# Mutating a nanobody against an EthD domain-containing protein

The target was an EthD domain-containing protein from Sphingomonadaceae.

Target sequence: MMFKVMWLMKRKAGTSMQDLIDYYESTHSVLGAKLFKENNFRPVKYMRKYLHPMGDPMSEGENSRETEPEYDVAMEMWFHSREDFDRLVEFASSEAVADMIIADERRFLDRERRAVFILEEHETHFG

Starting nanobody, numbered sequentially along its chain: QVQLQESGGGLVQAGGSLRLSCAASGNTLGIFRMGWYRQAPGKERELVAGIFSSGSTNYADSVKGRFTISRDNAKNTVYLQMNSLKPEDTAVYYCAVEELEYGGYRFRPSYWGQGTQVTVSS

In silico complex, binder last:
Amino acid sequence: MMFKVMWLMKRKAGTSMQDLIDYYESTHSVLGAKLFKENNFRPVKYMRKYLHPMGDPMSEGENSRETEPEYDVAMEMWFHSREDFDRLVEFASSEAVADMIIADERRFLDRERRAVFILEEHETHFG
Amino acid sequence: QVQLQESGGGLVQAGGSLRLSCAASGNTLGIFRMGWYRQAPGKERELVAGIFSSGSTNYADSVKGRFTISRDNAKNTVYLQMNSLKPEDTAVYYCAVEELEYGGYRFRPSYWGQGTQVTVSS
Repeated sequence: MMFKVMWLMKRKAGTSMQDLIDYYESTHSVLGAKLFKENNFRPVKYMRKYLHPMGDPMSEGENSRETEPEYDVAMEMWFHSREDFDRLVEFASSEAVADMIIADERRFLDRERRAVFILEEHETHFG
Repeated sequence: QVQLQESGGGLVQAGGSLRLSCAASGNTLGIFRMGWYRQAPGKERELVAGIFSSGSTNYADSVKGRFTISRDNAKNTVYLQMNSLKPEDTAVYYCAVEELEYGGYRFRPSYWGQGTQVTVSS
């Protein structure tokens, strides 16, 4: 069973969704992939899911209408095991790596508006 | 919120062994690092050993080669095997969950157990 983690993140104030996509895809994700390769980390997937808001007519209140979303991107990483994720966390928590990641994230993200989740999935199969 | 319960302390003669246990309960999914600290009377609390959820370990110089930290992920429990005990190891031993300091590079304790007394007689 895959171990899946999702980060929800908000873009830096004063930037557009396109600014977010451009920087994340051209620069930050490339930095991440390079760090993974150089340090023998092999996530099964590393995905950025950009969140374009729409209203939900089945909702009440604010959810029934398009509003400024709380987050702009859901980034997921998938691992073969919790232990693989834990090794990545340990690596990323070293001073040099942590400083590099934080500095780059500040160029395009609001680091105070983020959340992280371990995903527990339940699926209905239509057969 | 994490709750920690230590056990396994007691009185032992110098050269003896003890095994401490620390069981974590509550929201344990976010636990990445746990450690054992100790505090002797009149001294500051000091790190003895730490273990990352990946299995990586670190030890205070004073206990290297004598103490071994380990974990049982299924039970959310960490252990401290203490061998070749000396009177200077006498202290209250505390289990802790450690979190990364904001913007930093070091884990620091955020949740503590109530402690278990270890007394080593000569």

All structures and binding outcomes described here were predicted by computer, not measured.

## F107L

The mutation F107L, in the binder's CDR3, gave a large predicted gain over the starting design. The original nanobody could not be placed reliably on the target, whereas the mutant docked with L107 against target S93. The smaller leucine may have fitted beside this helix more easily than a rigid ring. This design became the reference, the one to beat.

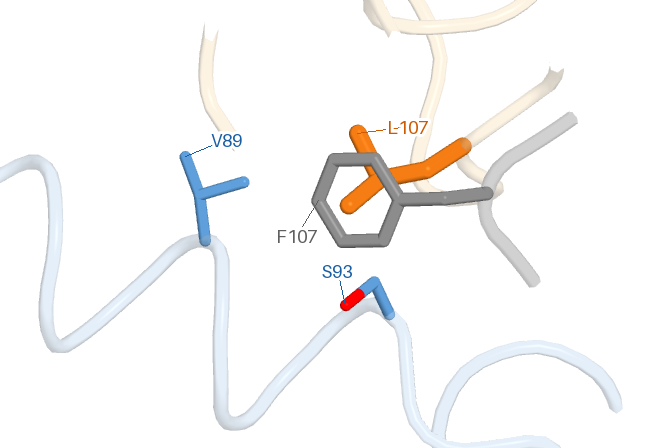
F107L near target V89 and S93, with the old binder laid onto the new pose, the old side chain gray, the new one orange and target residues blue. Dashes in these pictures mark polar contacts in a single prediction; the discussion ignores those that don't recur across predictions.

## F32Y and G104L

Combining F32Y in CDR1 with G104L in CDR3 caused a large predicted loss. In the reference, binder F32 lay against target F85, D86 and V89, and binder G104 grazed target R114. The mutant had no dependable placement. A hydroxyl on a partly hydrophobic patch or bulk in place of glycine could each have been responsible.

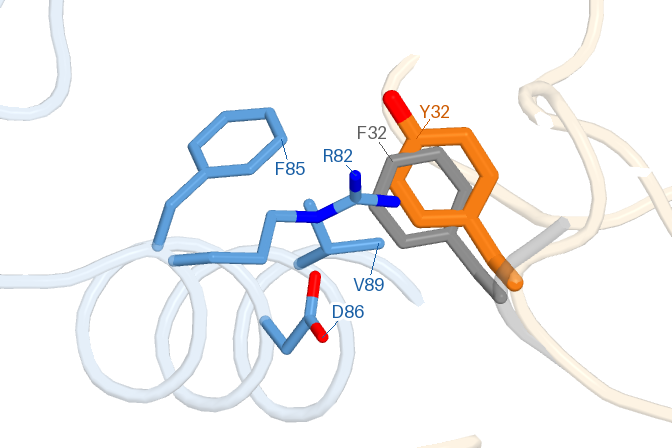
F32Y with target R82, F85, D86 and V89.

## Y105L

A predicted loss followed Y105L in CDR3. The tyrosine had contacted target A98, I101 and E105, hydrogen-bonding to the glutamate. Leucine retained only the contact with I101, suggesting that it was too small to span this site.

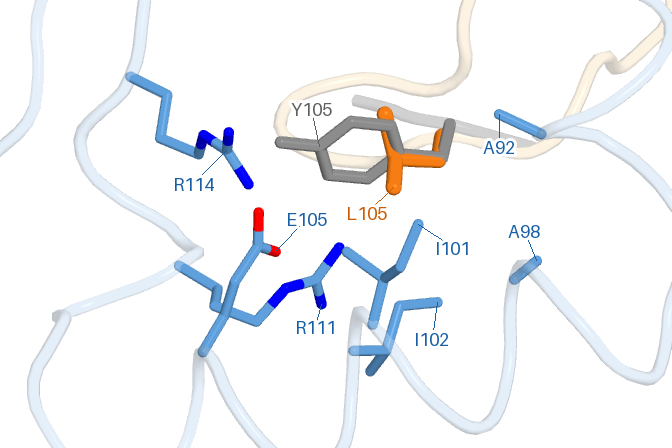
Y105L among target residues including A98, I101 and E105.

## S54E

In CDR2, S54E produced a large predicted loss. The serine had hydrogen-bonded to target E90, and with glutamate there the binding mode became uncertain. Replacing a hydrogen-bond donor with a negative charge probably set up repulsion from this acidic helix face.

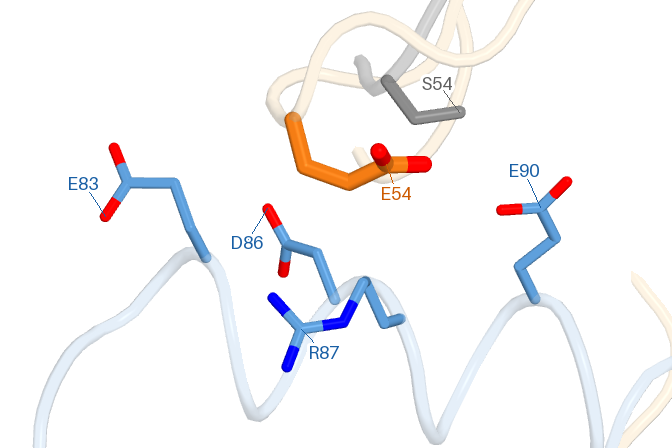
S54E beside target E83, D86, R87 and E90.

## I31V

Predicted binding was essentially unchanged by I31V in CDR1. Isoleucine and valine both made only glancing contact with target R82, so trimming one carbon apparently mattered little. The reference kept its isoleucine.

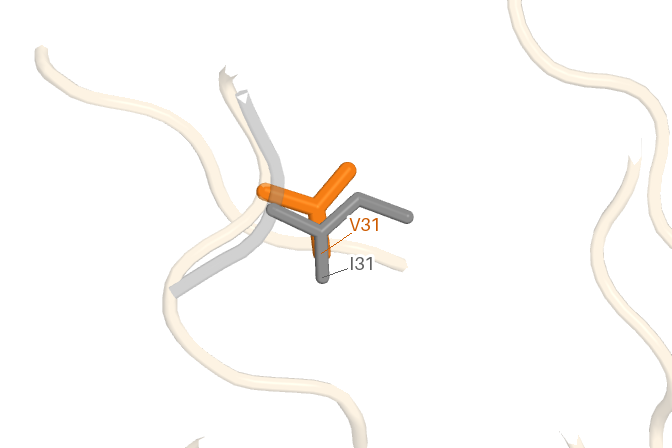
I31V, with no target residue near enough to be drawn.

## Y102N

The CDR3 mutation Y102N brought a predicted gain. Tyrosine had only brushed target R114, while asparagine lightly touched target R111, E112 and R114. A compact polar amide may have suited this charged stretch better than a ring, although such faint contacts offered limited evidence. Y102N joined F107L in the reference.

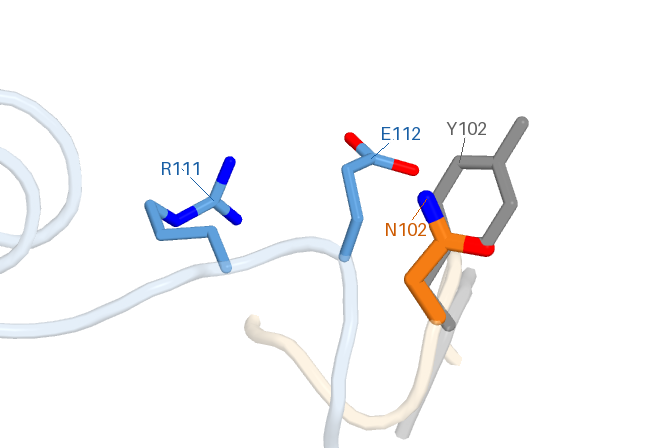
Y102N next to target R111 and E112.

## F52L

With F52L in CDR2, the design suffered a large predicted loss. Both side chains rested against target E90, but binder S54 lost its hydrogen bond to that glutamate, and a backbone-to-backbone hydrogen bond appeared between binder Y105 and target S93. The ring may have helped seat CDR2 on the helix. The reference stood.

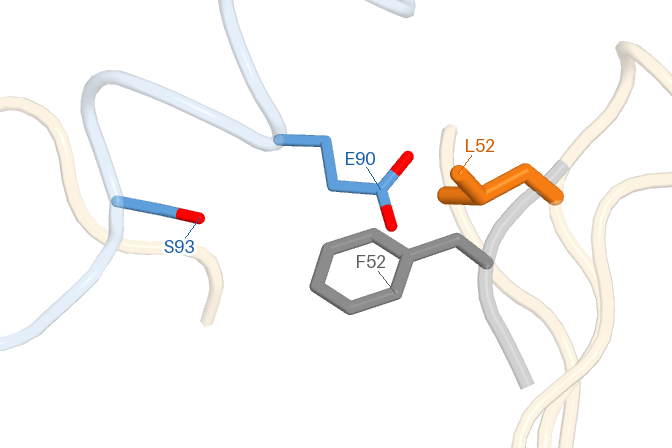
F52L with target E90 and S93.

## F32L and G103D

Pairing F32L in CDR1 with G103D in CDR3 led to a large predicted loss. Binder F32 had covered target F85, D86 and V89, and the backbone of binder G103 had hydrogen-bonded to W7 on a target strand. No reliable complex emerged for the mutant. Leucine may have covered the helix poorly, or aspartate may have disturbed a loop shape that depended on glycine.

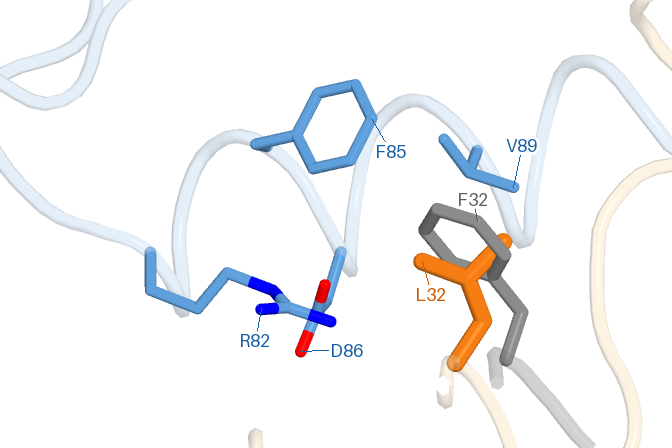
F32L beside target R82, F85, D86 and V89.

## F32A and S56V

The design carrying F32A in CDR1 and S56V in CDR2 showed a large predicted loss. Alanine gave up the ring's contacts with target F85, D86 and V89 and scarcely reached target R82. Valine exchanged serine's hydrogen bond to target E90 for contact with target E83 and R87.

Elsewhere, binder F52 gained contacts with target D86 and V89, and binder S54 with target E83. However, hydrogen bonds from the binder's L29 backbone, S53 and S54 to target R82, D86 and E90, respectively, disappeared. The new packing apparently could not compensate, though neither mutation could be blamed alone.

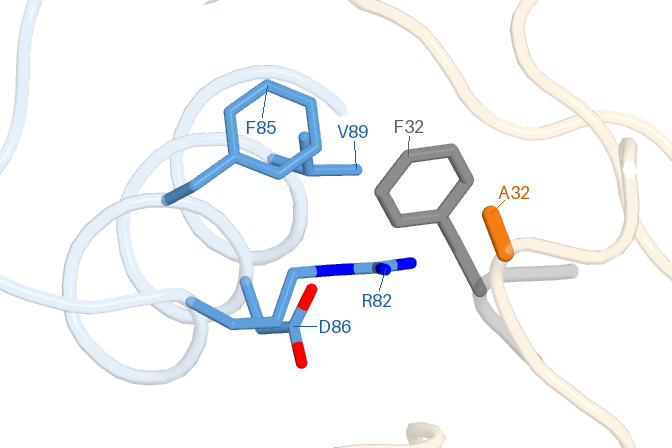
F32A near target R82, F85, D86 and V89.

## S54T and Y105F

Together, S54T in CDR2 and Y105F in CDR3 yielded a predicted gain. Threonine preserved serine's hydrogen bond to target E90 and added packing against target D86, R87 and E90. At binder position 105, tyrosine had contacted target A92, I101 and E105 in the current reference, whereas phenylalanine met target W7, V89 and A92.

Threonine offered an extra methyl without sacrificing the hydroxyl, and phenylalanine found more uniformly hydrophobic neighbours. Either or both could have helped, and both were carried into the new reference.

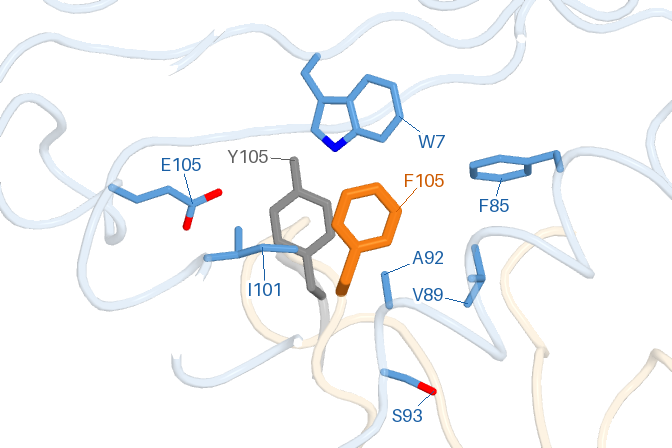
Y105F among target residues including W7, V89, A92, I101 and E105.

## F52L in the updated reference

Introduced into this reference, F52L resulted in a predicted loss. Leucine again maintained contact with target E90, but binder R106 no longer lay against target I102. The local contacts did not explain the result, though the change in CDR3 hinted at a wider shift in fit.

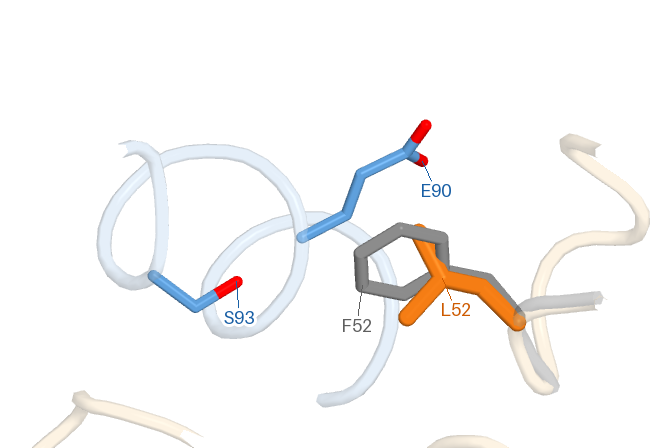
F52L alongside target E90 and S93.

## F105W

Enlarging a CDR3 ring through F105W gave neither a clear predicted gain nor a loss. Tryptophan kept the contacts with target W7, V89 and A92 and also reached target M77, F85, L88 and I101. Meanwhile, binder F32 lost contact with target R82, perhaps offsetting the fuller occupation of the hydrophobic pocket. Phenylalanine stayed in the reference.

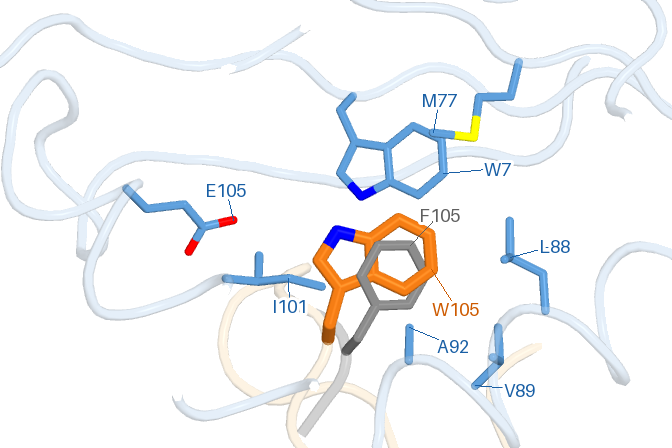
F105W among target residues including W7, M77, L88, V89, A92 and I101.

## R106M

The single mutation R106M in CDR3 incurred a predicted loss. Arginine had formed a salt bridge with target D99 and leaned on target I102, while methionine touched target A98 instead. A neutral side chain could not replace the charge pairing, which was the likely cost.

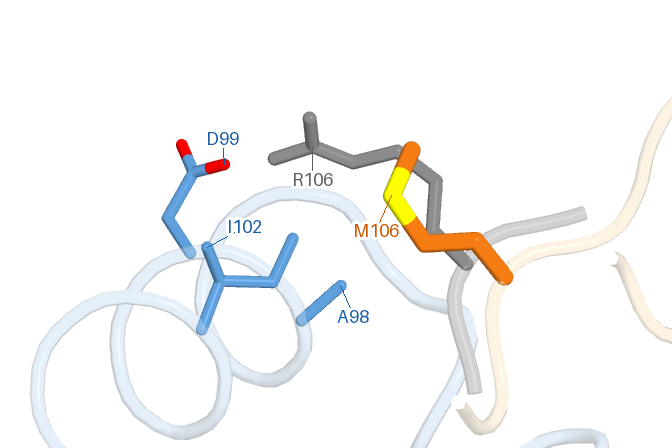
R106M with target A98, D99 and I102.

## F52L and R106Y

A large predicted loss came from combining F52L in CDR2 with R106Y in CDR3. Leucine only skimmed target E90, and binder T54 also lost its packing there. Tyrosine contacted target A98 and I102 and hydrogen-bonded to the A98 backbone, but the salt bridge to target D99 was gone.

Backbone hydrogen bonds formed from binder I31 and G103 to target R82 and R114, respectively, and binder F105 reached target L88. These additions seemed insufficient to offset the disruption in both loops.

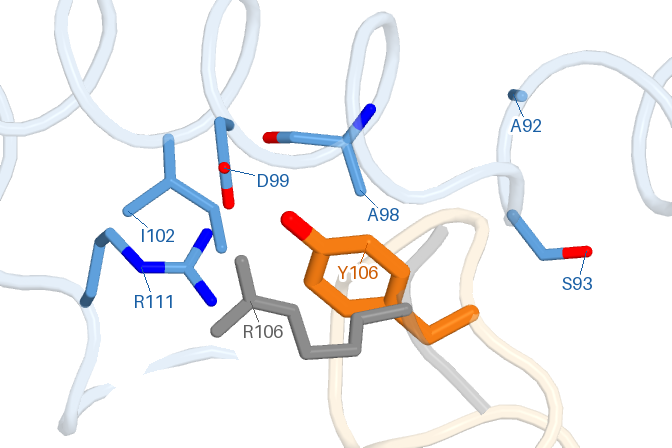
R106Y near target residues including A98, D99 and I102.

## F52N

Placing a polar residue in CDR2 through F52N gave a predicted loss. Asparagine hydrogen-bonded to target E90, where phenylalanine had simply packed. Taken with the leucine designs, this suggested that the ring's size and flat shape mattered more than either hydrophobicity alone or another hydrogen bond.

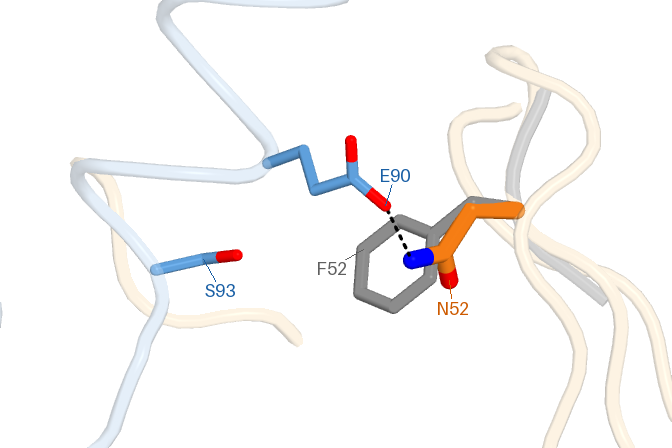
F52N beside target E90 and S93.

## S53Y and R106I

The mutations S53Y in CDR2 and R106I in CDR3 jointly caused a large predicted loss. Serine's hydrogen bond to target D86 gave way to a marginal tyrosine contact. Isoleucine met target A98 and I102 but could not pair with target D99. The binder's I31 backbone gained a hydrogen bond to target R82, and binder L107 reached target V89, but losing the bonds to both aspartates probably outweighed these additions.

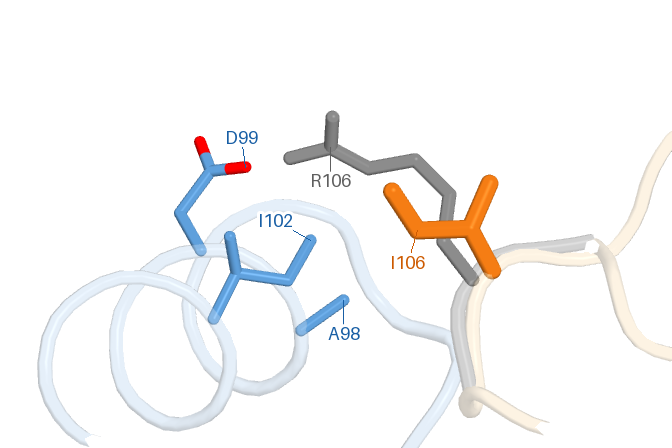
R106I next to target A98, D99 and I102.

## F32W and G104S

For F32W in CDR1 with G104S in CDR3, the outcome was a predicted loss. Tryptophan contacted target R82, F85, D86 and V89, just as phenylalanine had. Serine lay against target I102, whereas glycine had grazed target R114. The binder's G103 backbone gained a hydrogen bond to target R114, and binder F105 reached target F85. These contacts did not account for the loss, and neither mutation was kept.

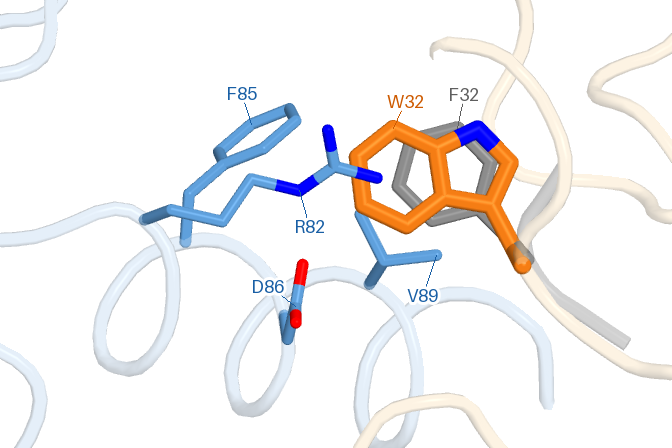
F32W with target R82, F85, D86 and V89.

## F107L, Y102N, S54T and Y105F combined

The best design carried these four mutations. It showed a large predicted gain over the start and had a confidently modelled interface.

Final sequence: QVQLQESGGGLVQAGGSLRLSCAASGNTLGIFRMGWYRQAPGKERELVAGIFSTGSTNYADSVKGRFTISRDNAKNTVYLQMNSLKPEDTAVYYCAVEELENGGFRLRPSYWGQGTQVTVSS

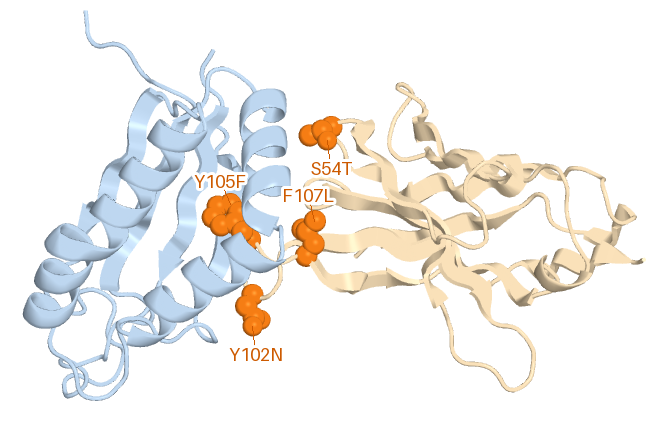
The whole final complex, with the target pale blue, the binder pale orange and side chains that differ from the start as orange spheres.

## What this target wanted from a binder

In CDR2, the predictions favored small hydroxyl-bearing residues facing an acidic helix: binder S53 bonded to target D86, and binder T54 and S56 to target E90. Beside them, binder F52 outperformed leucine and asparagine. In CDR1, binder F32 covered target R82, F85, D86 and V89, while binder L29 contacted target R82 and I118. Every replacement of F32 gave a predicted loss, although each came with a second mutation.

In CDR3, the predictions favored an aromatic ring at binder position 105, against target W7, V89 and A92, with phenylalanine sufficient. They also favored arginine at 106 to pair with target D99, leucine at 107 beside target S93, and asparagine at 102, which in the final model hydrogen-bonded to target E112 and, through its backbone, to target R114. Keeping binder G103, whose backbone bonded to target W7, and binder G104 appeared prudent, though neither was mutated alone.

The predictions argued against a negative charge at binder position 54, removal of the rings at 52 or 105, and a neutral residue at 106. Extra contacts did not by themselves bring a predicted gain, particularly when they came at the expense of bonds to the target's acidic side chains.